An exposed β-strand bordered by methionines and other nonpolar side chains poses a double chemical problem: a partner must satisfy its backbone hydrogen bonds while fitting against the oily surface on either side. Here that strand belongs to a pyrroline-5-carboxylate reductase dimerisation domain-containing protein from Proboscia inermis. All structures and binding outcomes below come from predictions of the interface and its quality, with no experiment behind them.

The target sequence is: MICLPSVSTLQGMCLMVPKDHSEDNNIKTMFESLGGCIECESEEIMRAMMVPTGLMGPMYAILQSNRDWLVEKGVPPGDASFFLAKLYLGMMLDAEKDCHDPEHFDNLVHEQTPGGLNEQSIENLKRMNAFDSYRSAMDSMLSRLEGKTDGYVDNT

The starting minibinder, 71 residues long, is: GRLKIFLFLYPKDKKITNEEIAQFVADLVRDYFKKSSYDEINVSIEKRGSLYVIKVTKEGTTIEIIVQGNQ

Predicted complex (target, then binder):
Amino acid sequence: MICLPSVSTLQGMCLMVPKDHSEDNNIKTMFESLGGCIECESEEIMRAMMVPTGLMGPMYAILQSNRDWLVEKGVPPGDASFFLAKLYLGMMLDAEKDCHDPEHFDNLVHEQTPGGLNEQSIENLKRMNAFDSYRSAMDSMLSRLEGKTDGYVDNT
Amino acid sequence: GRLKIFLFLYPKDKKITNEEIAQFVADLVRDYFKKSSYDEINVSIEKRGSLYVIKVTKEGTTIEIIVQGNQ
Repeated sequence: MICLPSVSTLQGMCLMVPKDHSEDNNIKTMFESLGGCIECESEEIMRAMMVPTGLMGPMYAILQSNRDWLVEKGVPPGDASFFLAKLYLGMMLDAEKDCHDPEHFDNLVHEQTPGGLNEQSIENLKRMNAFDSYRSAMDSMLSRLEGKTDGYVDNT
Repeated sequence: GRLKIFLFLYPKDKKITNEEIAQFVADLVRDYFKKSSYDEINVSIEKRGSLYVIKVTKEGTTIEIIVQGNQ
């Protein structure tokens, strides 16, 4: 039987707890071949790192919202979708390039052209609490993963 | 000895089901322990909500692998 999927058809990340100094490290090496492995200091840290995997849907919704805005401005839907996908892919490649530098994301944000559209947009969205809203959603996801709530912001 | 693993896999082929991904991971784990001379292990797959959990047990040792594929 042909193994399906193969390593070349998967992209992955592996989180492990605890840091394994007393067990066979070969299992870590096996999972590293799928895209990378991070040994977490605690289950609490691992649960926190799981939270961003729940932001994939919201990121697709952002692309959907941007496409709809462009269509309302008269852009053909196929062109809008194509342009946004290529734009966001390029941004993610830049994010990944030097991702092991802990200041890399800070530099990407800080080095926007002074007085330009990107700098202005960061300031506007910050004032509108866009970034804080994402952090609050991440807190709600964490609370659900901890078993404390159902994860909905309005569930009181 | 308990080891917990969260494995996030993003398949390029969207036709691959989460069950198939979990089976692939379980087979990798079985092959790993077989090559390491661990001949008597118990590897099982459990569906936990929309997620698949692979449980590996051998005499007091537990490895739990939570597999997240397509959501």

The binder's first strand and the following loop run along the target strand, with binder Lys4, Phe6, Phe8 and Tyr10 pairing through their backbones with target Val17, Leu15, Met13 and Gln11. The binder's first helix covers target Ile27, Met30 and Phe31. Each mutant carries edits to the binder and is compared with the template, the best design so far.

Mutant 1, p.Lys4Tyr/p.Tyr10Asp/p.Leu28Ile/p.Ile65Leu, is predicted to impair binding severely. No reliable arrangement of the complex emerges, so the new contacts are unknown. In the template, binder Lys4 forms a salt bridge with target Glu43, and binder Tyr10 meets target Met56 and Tyr60. Losing that charge and ring may be costly, but the edits cannot be judged separately.

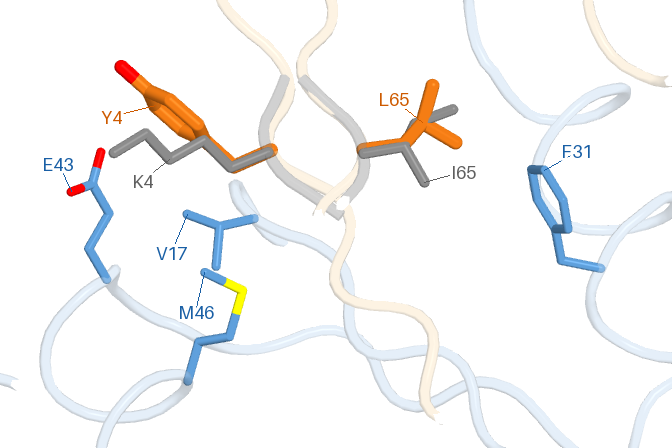
Edits p.Lys4Tyr/p.Ile65Leu near target Val17, Phe31, Glu43 and Met46, with old side chains gray, new ones orange and target residues blue. In every panel, a dashed line is a polar contact in that particular model; the text counts only contacts that most of the models share.

For mutant 2, p.Phe8Val/p.Tyr32Phe/p.Asn70His, the predicted effect is positive. Binder Val8 gives up target Met56 but keeps the pairing with Met13 and contact with Thr53. Binder Phe32 adds target Asn26 to its contacts with Ile27 and Met30, while binder position 70 still makes no lasting contact. Valine's preference for strands may help, as may a less polar ring beside the target helix. This mutant becomes the template.

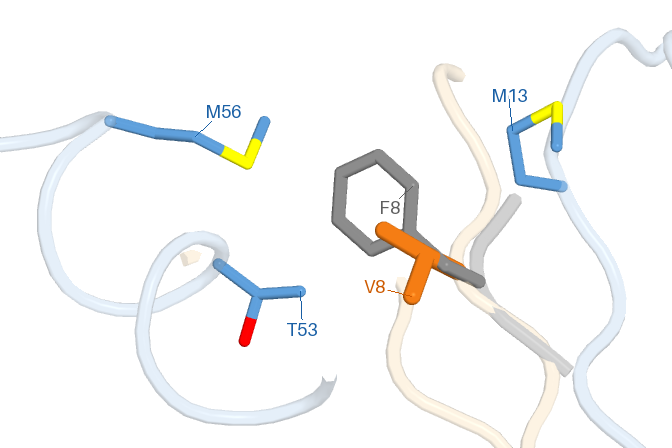
Edit p.Phe8Val beside target Met13, Thr53 and Met56.

Mutant 3 carries p.Leu3Lys/p.Leu7Tyr/p.Pro11Trp and is predicted to impair binding. Binder Tyr7 reaches further than leucine, hydrogen bonding to the backbone of target Leu34. Binder Lys3, however, trades packing against target Met16, His21 and Asp24 for a bond to the Pro18 backbone. Polar groups must shed water to form such bonds, so the gains may not repay the lost packing.

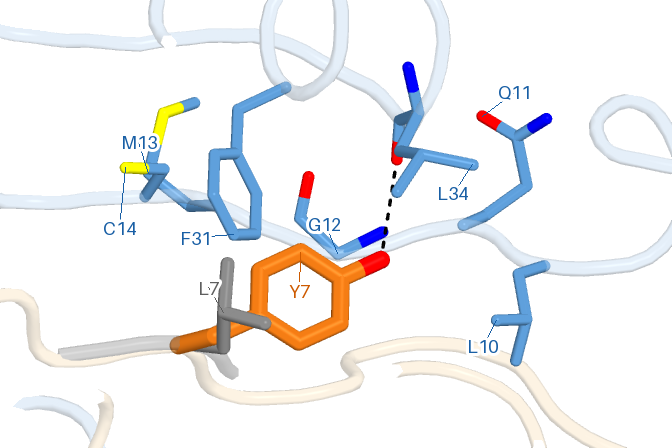
Edit p.Leu7Tyr among target Gly12, Cys14, Phe31 and Leu34.

The predicted effect of mutant 4, p.Phe6Ile/p.Leu9Tyr/p.Leu28Ile, is strongly negative. Binder Ile6 retains its backbone pairing, but its side chain lies against target Met46 and Met50, where phenylalanine covers Leu15 and Met50. The binder shifts, and its Lys4 loses packing with target Glu43. A branched side chain may replace the flat ring poorly, although the other edits could also move the binder.

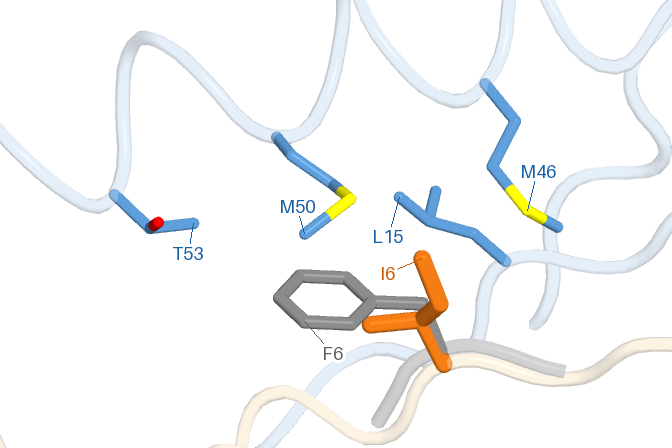
Edit p.Phe6Ile with target Leu15, Met46, Met50 and Thr53.

Mutant 5, p.Leu9Thr/p.Pro11Ser/p.Phe32Thr/p.Phe33Leu, is predicted to improve binding. The edited residues largely keep their neighbours, though binder Thr32 no longer reaches target Met30. Gains appear elsewhere: binder Leu7, Phe24 and Leu28 now rest against target Gly12, Val7 and Met30, respectively. Smaller side chains may let the surrounding surfaces settle together. All four edits pass into the new template.

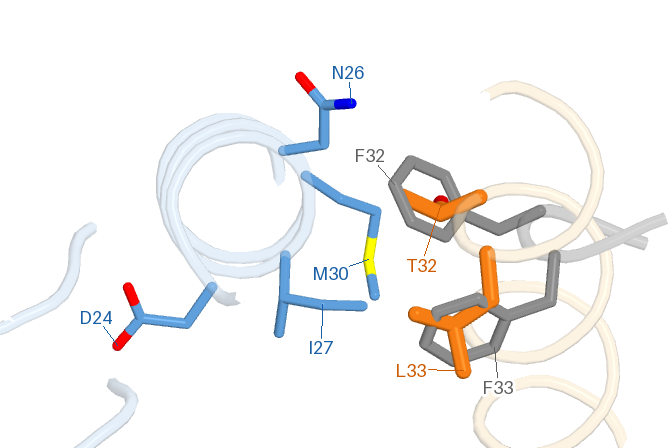
Edits p.Phe32Thr/p.Phe33Leu facing target Asp24, Asn26, Ile27 and Met30.

Mutant 6, p.Val8Phe/p.Thr9Leu/p.Ser11Pro/p.Thr32Tyr, restores four starting residues, and the predicted effect is negative. Binder Phe8 regains target Met56, and binder Tyr32 regains target Met30. Meanwhile binder Leu7, Ile21 and Val29 lose target Gly12, Leu10 and Phe31, respectively. This supports the inference that local bulk can cost fit elsewhere.

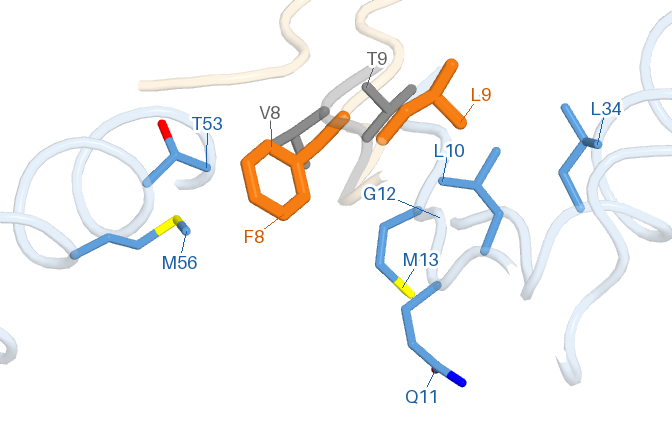
Edits p.Val8Phe/p.Thr9Leu near target Leu10, Met13, Thr53 and Met56.

With p.Lys4Ser/p.Ile5Ser/p.Leu7Gln/p.Ile16Ser, mutant 7 is predicted to impair binding greatly. The strand slips out of register: target Val17 and Leu15 now pair with binder positions 5 and 7 instead of 4 and 6. Backbone bonds are much alike along a strand, so the original alignment probably depends on side chains, such as binder Ile5 and Leu7 against target Phe31.

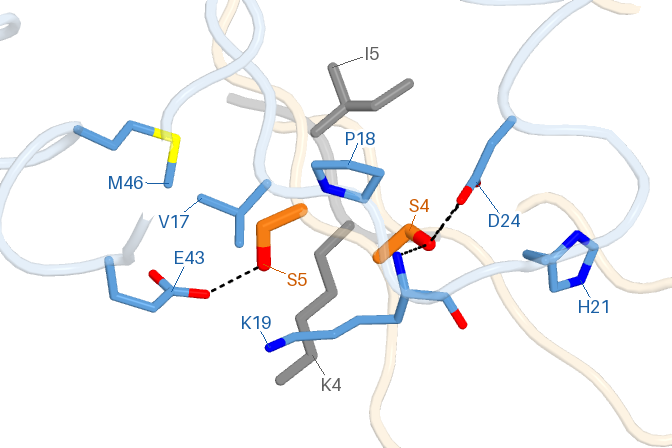
Edits p.Lys4Ser/p.Ile5Ser near target Val17, Lys19, Asp24 and Glu43, with the old binder laid onto the new pose.

In mutant 8, p.Phe6Tyr/p.Leu28Met/p.Gln71Glu, the predicted effect is negative. Binder Tyr6 keeps the ring's contacts and adds a hydrogen bond to target Thr53, while binder Met28 stays on target Met30. Packing between binder Lys4 and target Glu43 disappears. That loss, or the cost of burying a hydroxyl, may outweigh the new bond.

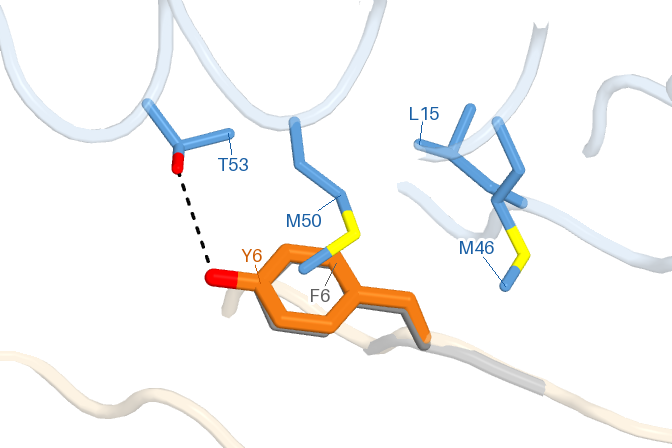
Edit p.Phe6Tyr beside target Leu15, Met46, Met50 and Thr53.

Mutant 9, p.Arg2Trp/p.Leu3Tyr/p.Phe6Ile/p.Lys58Val, has a strongly negative predicted effect. Replacing binder Lys58 removes a salt bridge with target Glu23, and binder Ile6 again exchanges side-chain contact with target Leu15 for Met46. Binder Lys4 also loses packing against target Glu43. Both mutants with isoleucine at position 6 fare badly, which casts suspicion on it without isolating it.

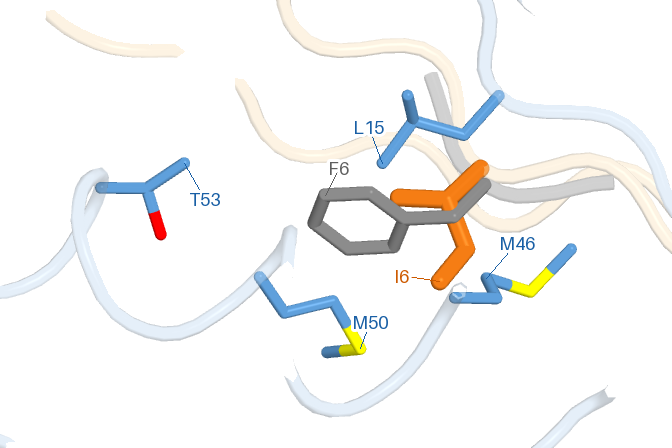
Edit p.Phe6Ile among target Leu15, Met46, Met50 and Thr53.

Mutant 10 combines p.Phe6Arg/p.Leu7Asp/p.Ile16Phe/p.Leu28Ile and is predicted to impair binding severely. The binder cannot be placed with confidence. In the template, its Phe6 lies on target Leu15 and Met50, and its Leu7 on target Gly12, Cys14 and Phe31. Charges are probably too costly to bury in these nonpolar surroundings.

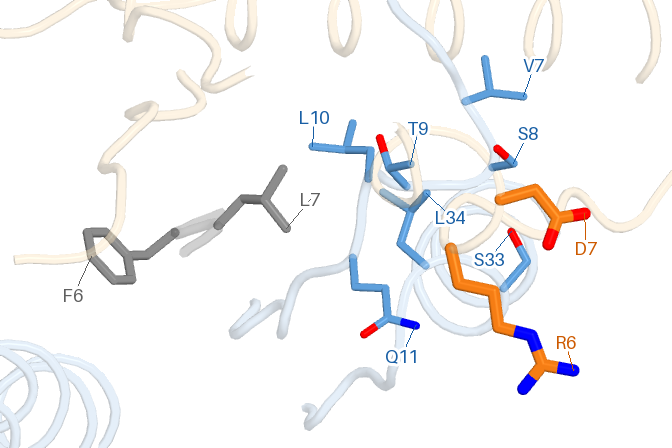
Edits p.Phe6Arg/p.Leu7Asp with target Val7 through Gln11, Ser33 and Leu34, the mutant laid onto the template's pose.

For mutant 11, p.Leu3Phe/p.Lys4Met/p.Tyr10Lys, the predicted effect is large and negative. Backbone pairing survives at binder positions 4 and 10, but Met4 replaces the salt bridge to target Glu43 with packing against Val17 and Met46. Binder Lys10 loses the ring's contacts with target Gln11 and Gly12, and binder Phe3 moves to target Pro18. Pairing alone appears insufficient.

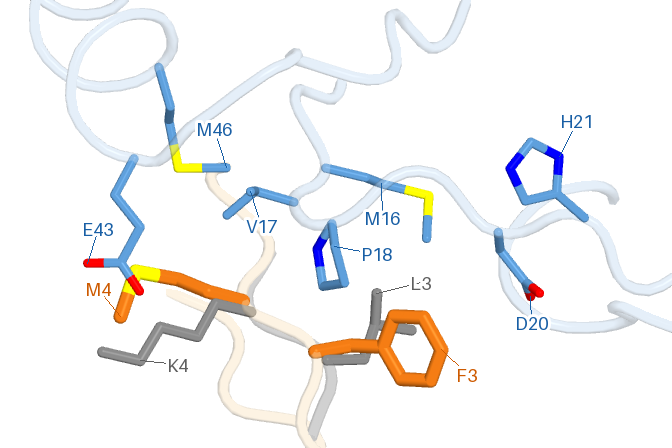
Edits p.Leu3Phe/p.Lys4Met near target Val17, Pro18, Glu43 and Met46.

Mutant 12, p.Leu3Ile/p.Ile5Gln/p.Lys12Arg, is predicted to impair binding sharply. Binder Gln5 keeps target Met16 but loses Phe31, while binder Arg12 gains a backbone hydrogen bond with target Thr9. A plausible cause is that an amide suits the methionine and aromatic ring less well than isoleucine does.

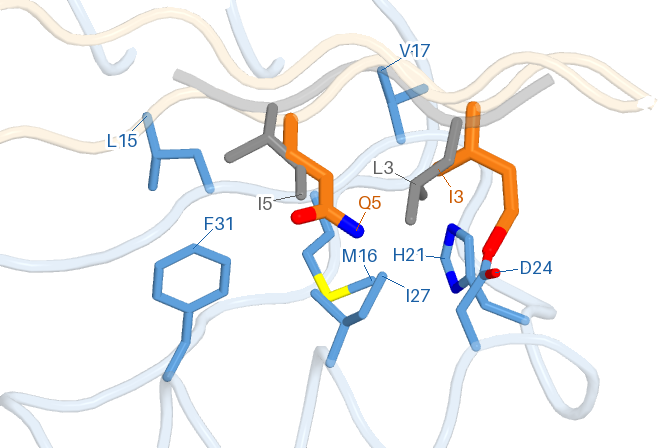
Edits p.Leu3Ile/p.Ile5Gln beside target Met16, His21, Asp24 and Phe31.

The edits of mutant 13, p.Ser11Arg/p.Lys12Arg/p.Leu28Ile, have a negative predicted effect. Binder Arg11 loses only a glancing contact with target Leu10. Binder Arg12 now meets target Gln11, and binder Ile28 adds target Val7 to Met30. These mostly added contacts do not explain the result.

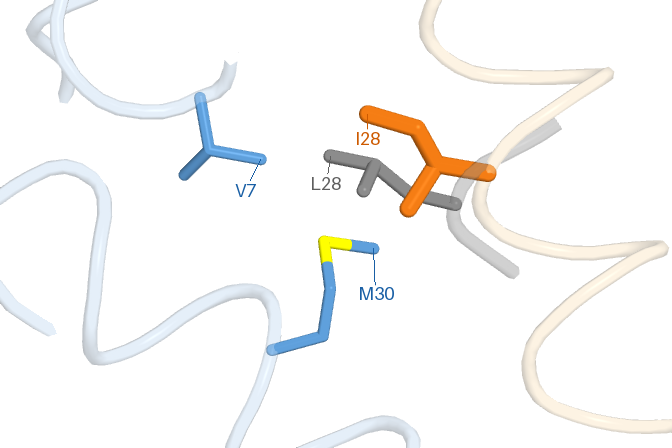
Edit p.Leu28Ile with target Val7 and Met30.

Mutant 14, p.Tyr10Asp/p.Lys12Arg/p.Asp13Pro, is predicted to impair binding greatly. Binder Asp10 loses both the backbone bond to target Gln11 and the packing on Gln11 and Gly12, and merely grazes target Leu10. Binder Ile21, Val29 and Thr32 also lose contacts. Removing the ring and constraining the loop with proline may unfasten this end of the pairing and disturb the helix.

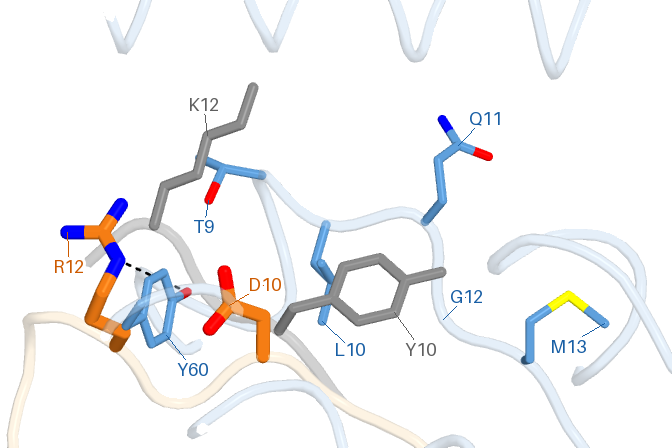
Edits p.Tyr10Asp/p.Lys12Arg near target Thr9 through Met13 and Tyr60.

In mutant 15, p.Leu7Val/p.Val29Glu/p.Gln68Val, the predicted effect is strongly negative. No dependable model of the complex results. Binder Leu7 and Val29 both touch target Phe31 in the template, so shortening one and charging the other probably disrupts the nonpolar cluster around that ring.

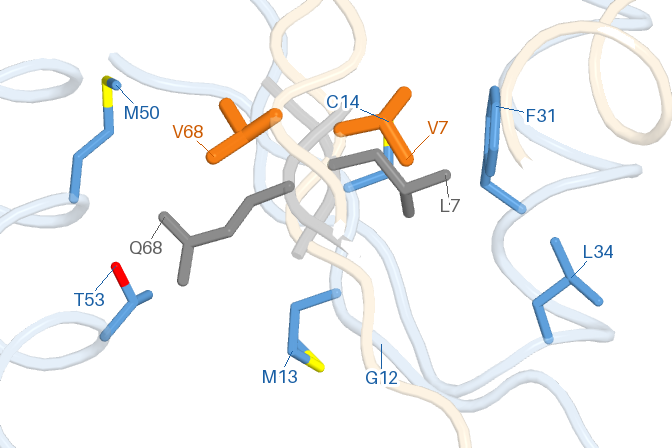
Edits p.Leu7Val/p.Gln68Val with target Cys14, Phe31, Met50 and Thr53.

Mutant 16 carries p.Phe6Tyr/p.Thr9Leu/p.Ile65Leu and is predicted to impair binding. Binder Tyr6 again bonds to target Thr53, and binder Leu65 meets target Phe31 more fully. Binder Leu9, however, leaves target Leu10, and binder Leu7 and Val8 lose packing on target Gly12 and Met13. A looser fit along the strand may outweigh the gains.

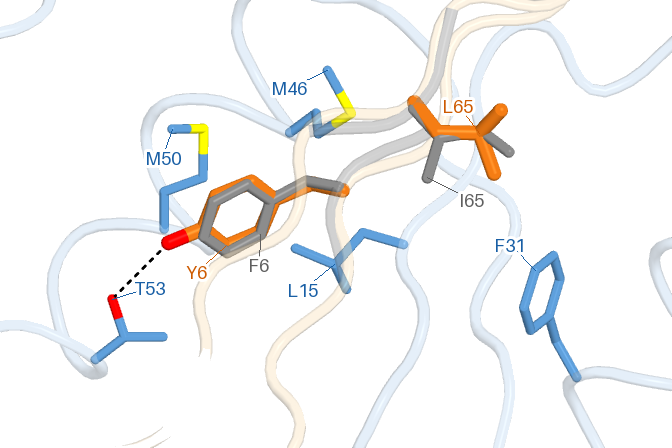
Edits p.Phe6Tyr/p.Ile65Leu among target Leu15, Phe31, Met50 and Thr53.

The predicted effect of mutant 17, p.Tyr10Phe/p.Val25Leu/p.Leu28Val, is negative. Binder Phe10 keeps tyrosine's contacts and adds target Met56, and binder Val28 stays on target Met30. Yet binder positions 25 and 29 both lose target Phe31, and binder Lys4 loses packing with target Glu43. Even conservative edits may change how the helix sits.

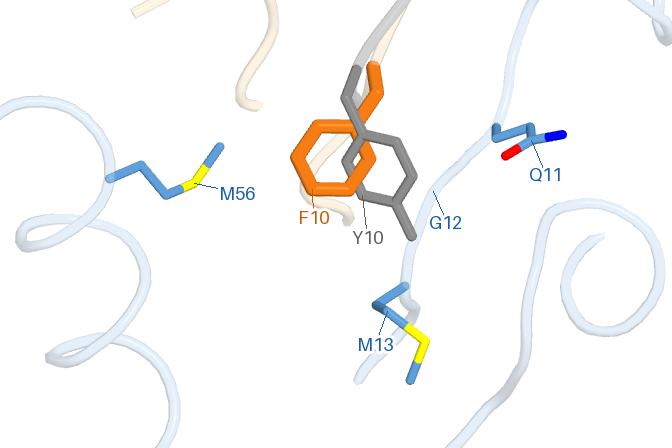
Edit p.Tyr10Phe beside target Gln11, Gly12, Met13 and Met56.

Mutant 18, p.Leu3Phe/p.Ile16Thr/p.Phe24Gly/p.Gln71Ile, is predicted to impair binding. Binder Gly24 lacks the ring that covers target Val7 and Leu10, and glycine tends to destabilise helices. Binder Phe3 leaves target His21 and Asp24 for Pro18 and Asp20. New packing of binder Ile71 against target Met56 and Tyr60 apparently does not compensate.

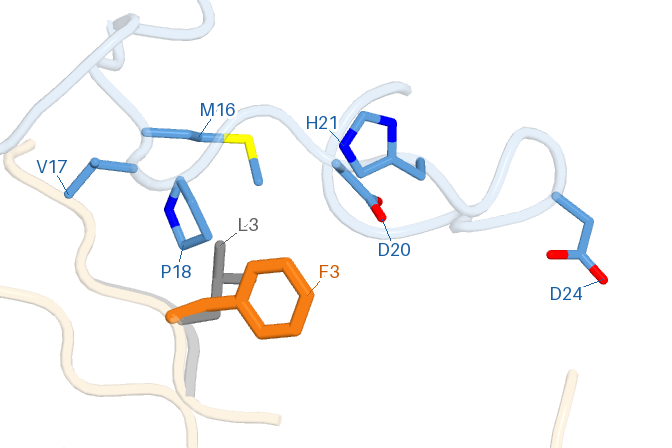
Edit p.Leu3Phe near target Pro18, Asp20, His21 and Asp24.

The best design overall is mutant 5, which inherits from mutant 2 and differs from the start by p.Phe8Val/p.Leu9Thr/p.Pro11Ser/p.Tyr32Thr/p.Phe33Leu/p.Asn70His. Its interface is modelled with confidence, and it is predicted to bind better than the starting design.

Its sequence is: GRLKIFLVTYSKDKKITNEEIAQFVADLVRDTLKKSSYDEINVSIEKRGSLYVIKVTKEGTTIEIIVQGHQ

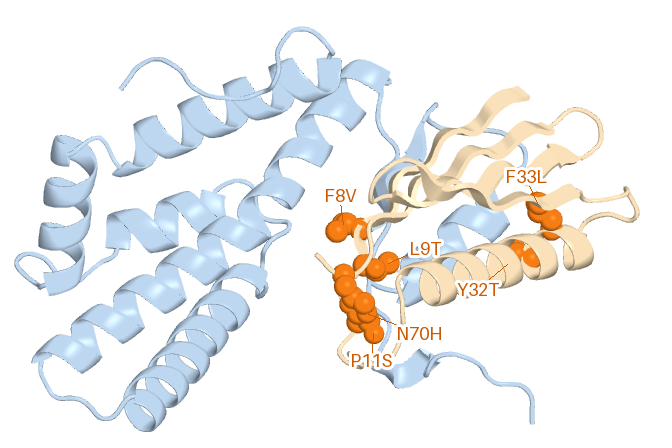
The whole final complex, with the target pale blue, the binder pale orange and side chains that differ from the start as orange spheres.

Against this target, the predictions favor a binder whose positions 4, 6, 8 and 10 pair with target Val17, Leu15, Met13 and Gln11. On one face of that strand, they favor binder Phe6 over target Leu15 and Met50, with binder Lys4 opposite target Glu43. On the other, they favor nonpolar binder Ile5 and Leu7, joined by Val25 and Val29, around target Phe31. The preferred binder also keeps Leu3, aromatic rings at 10 and 24, Leu28 on target Met30 and Lys58 opposite target Glu23, with compact residues at binder positions 8, 9, 11 and 32 and leucine at 33.

Because the edits come in groups, each preference is an inference. Taken together, the predictions argue against polar or charged side chains at binder positions 5, 6, 7 and 29, against removing the salt bridges, and against adding bulk or a hydrogen bond at the expense of the fit along the strand and helix.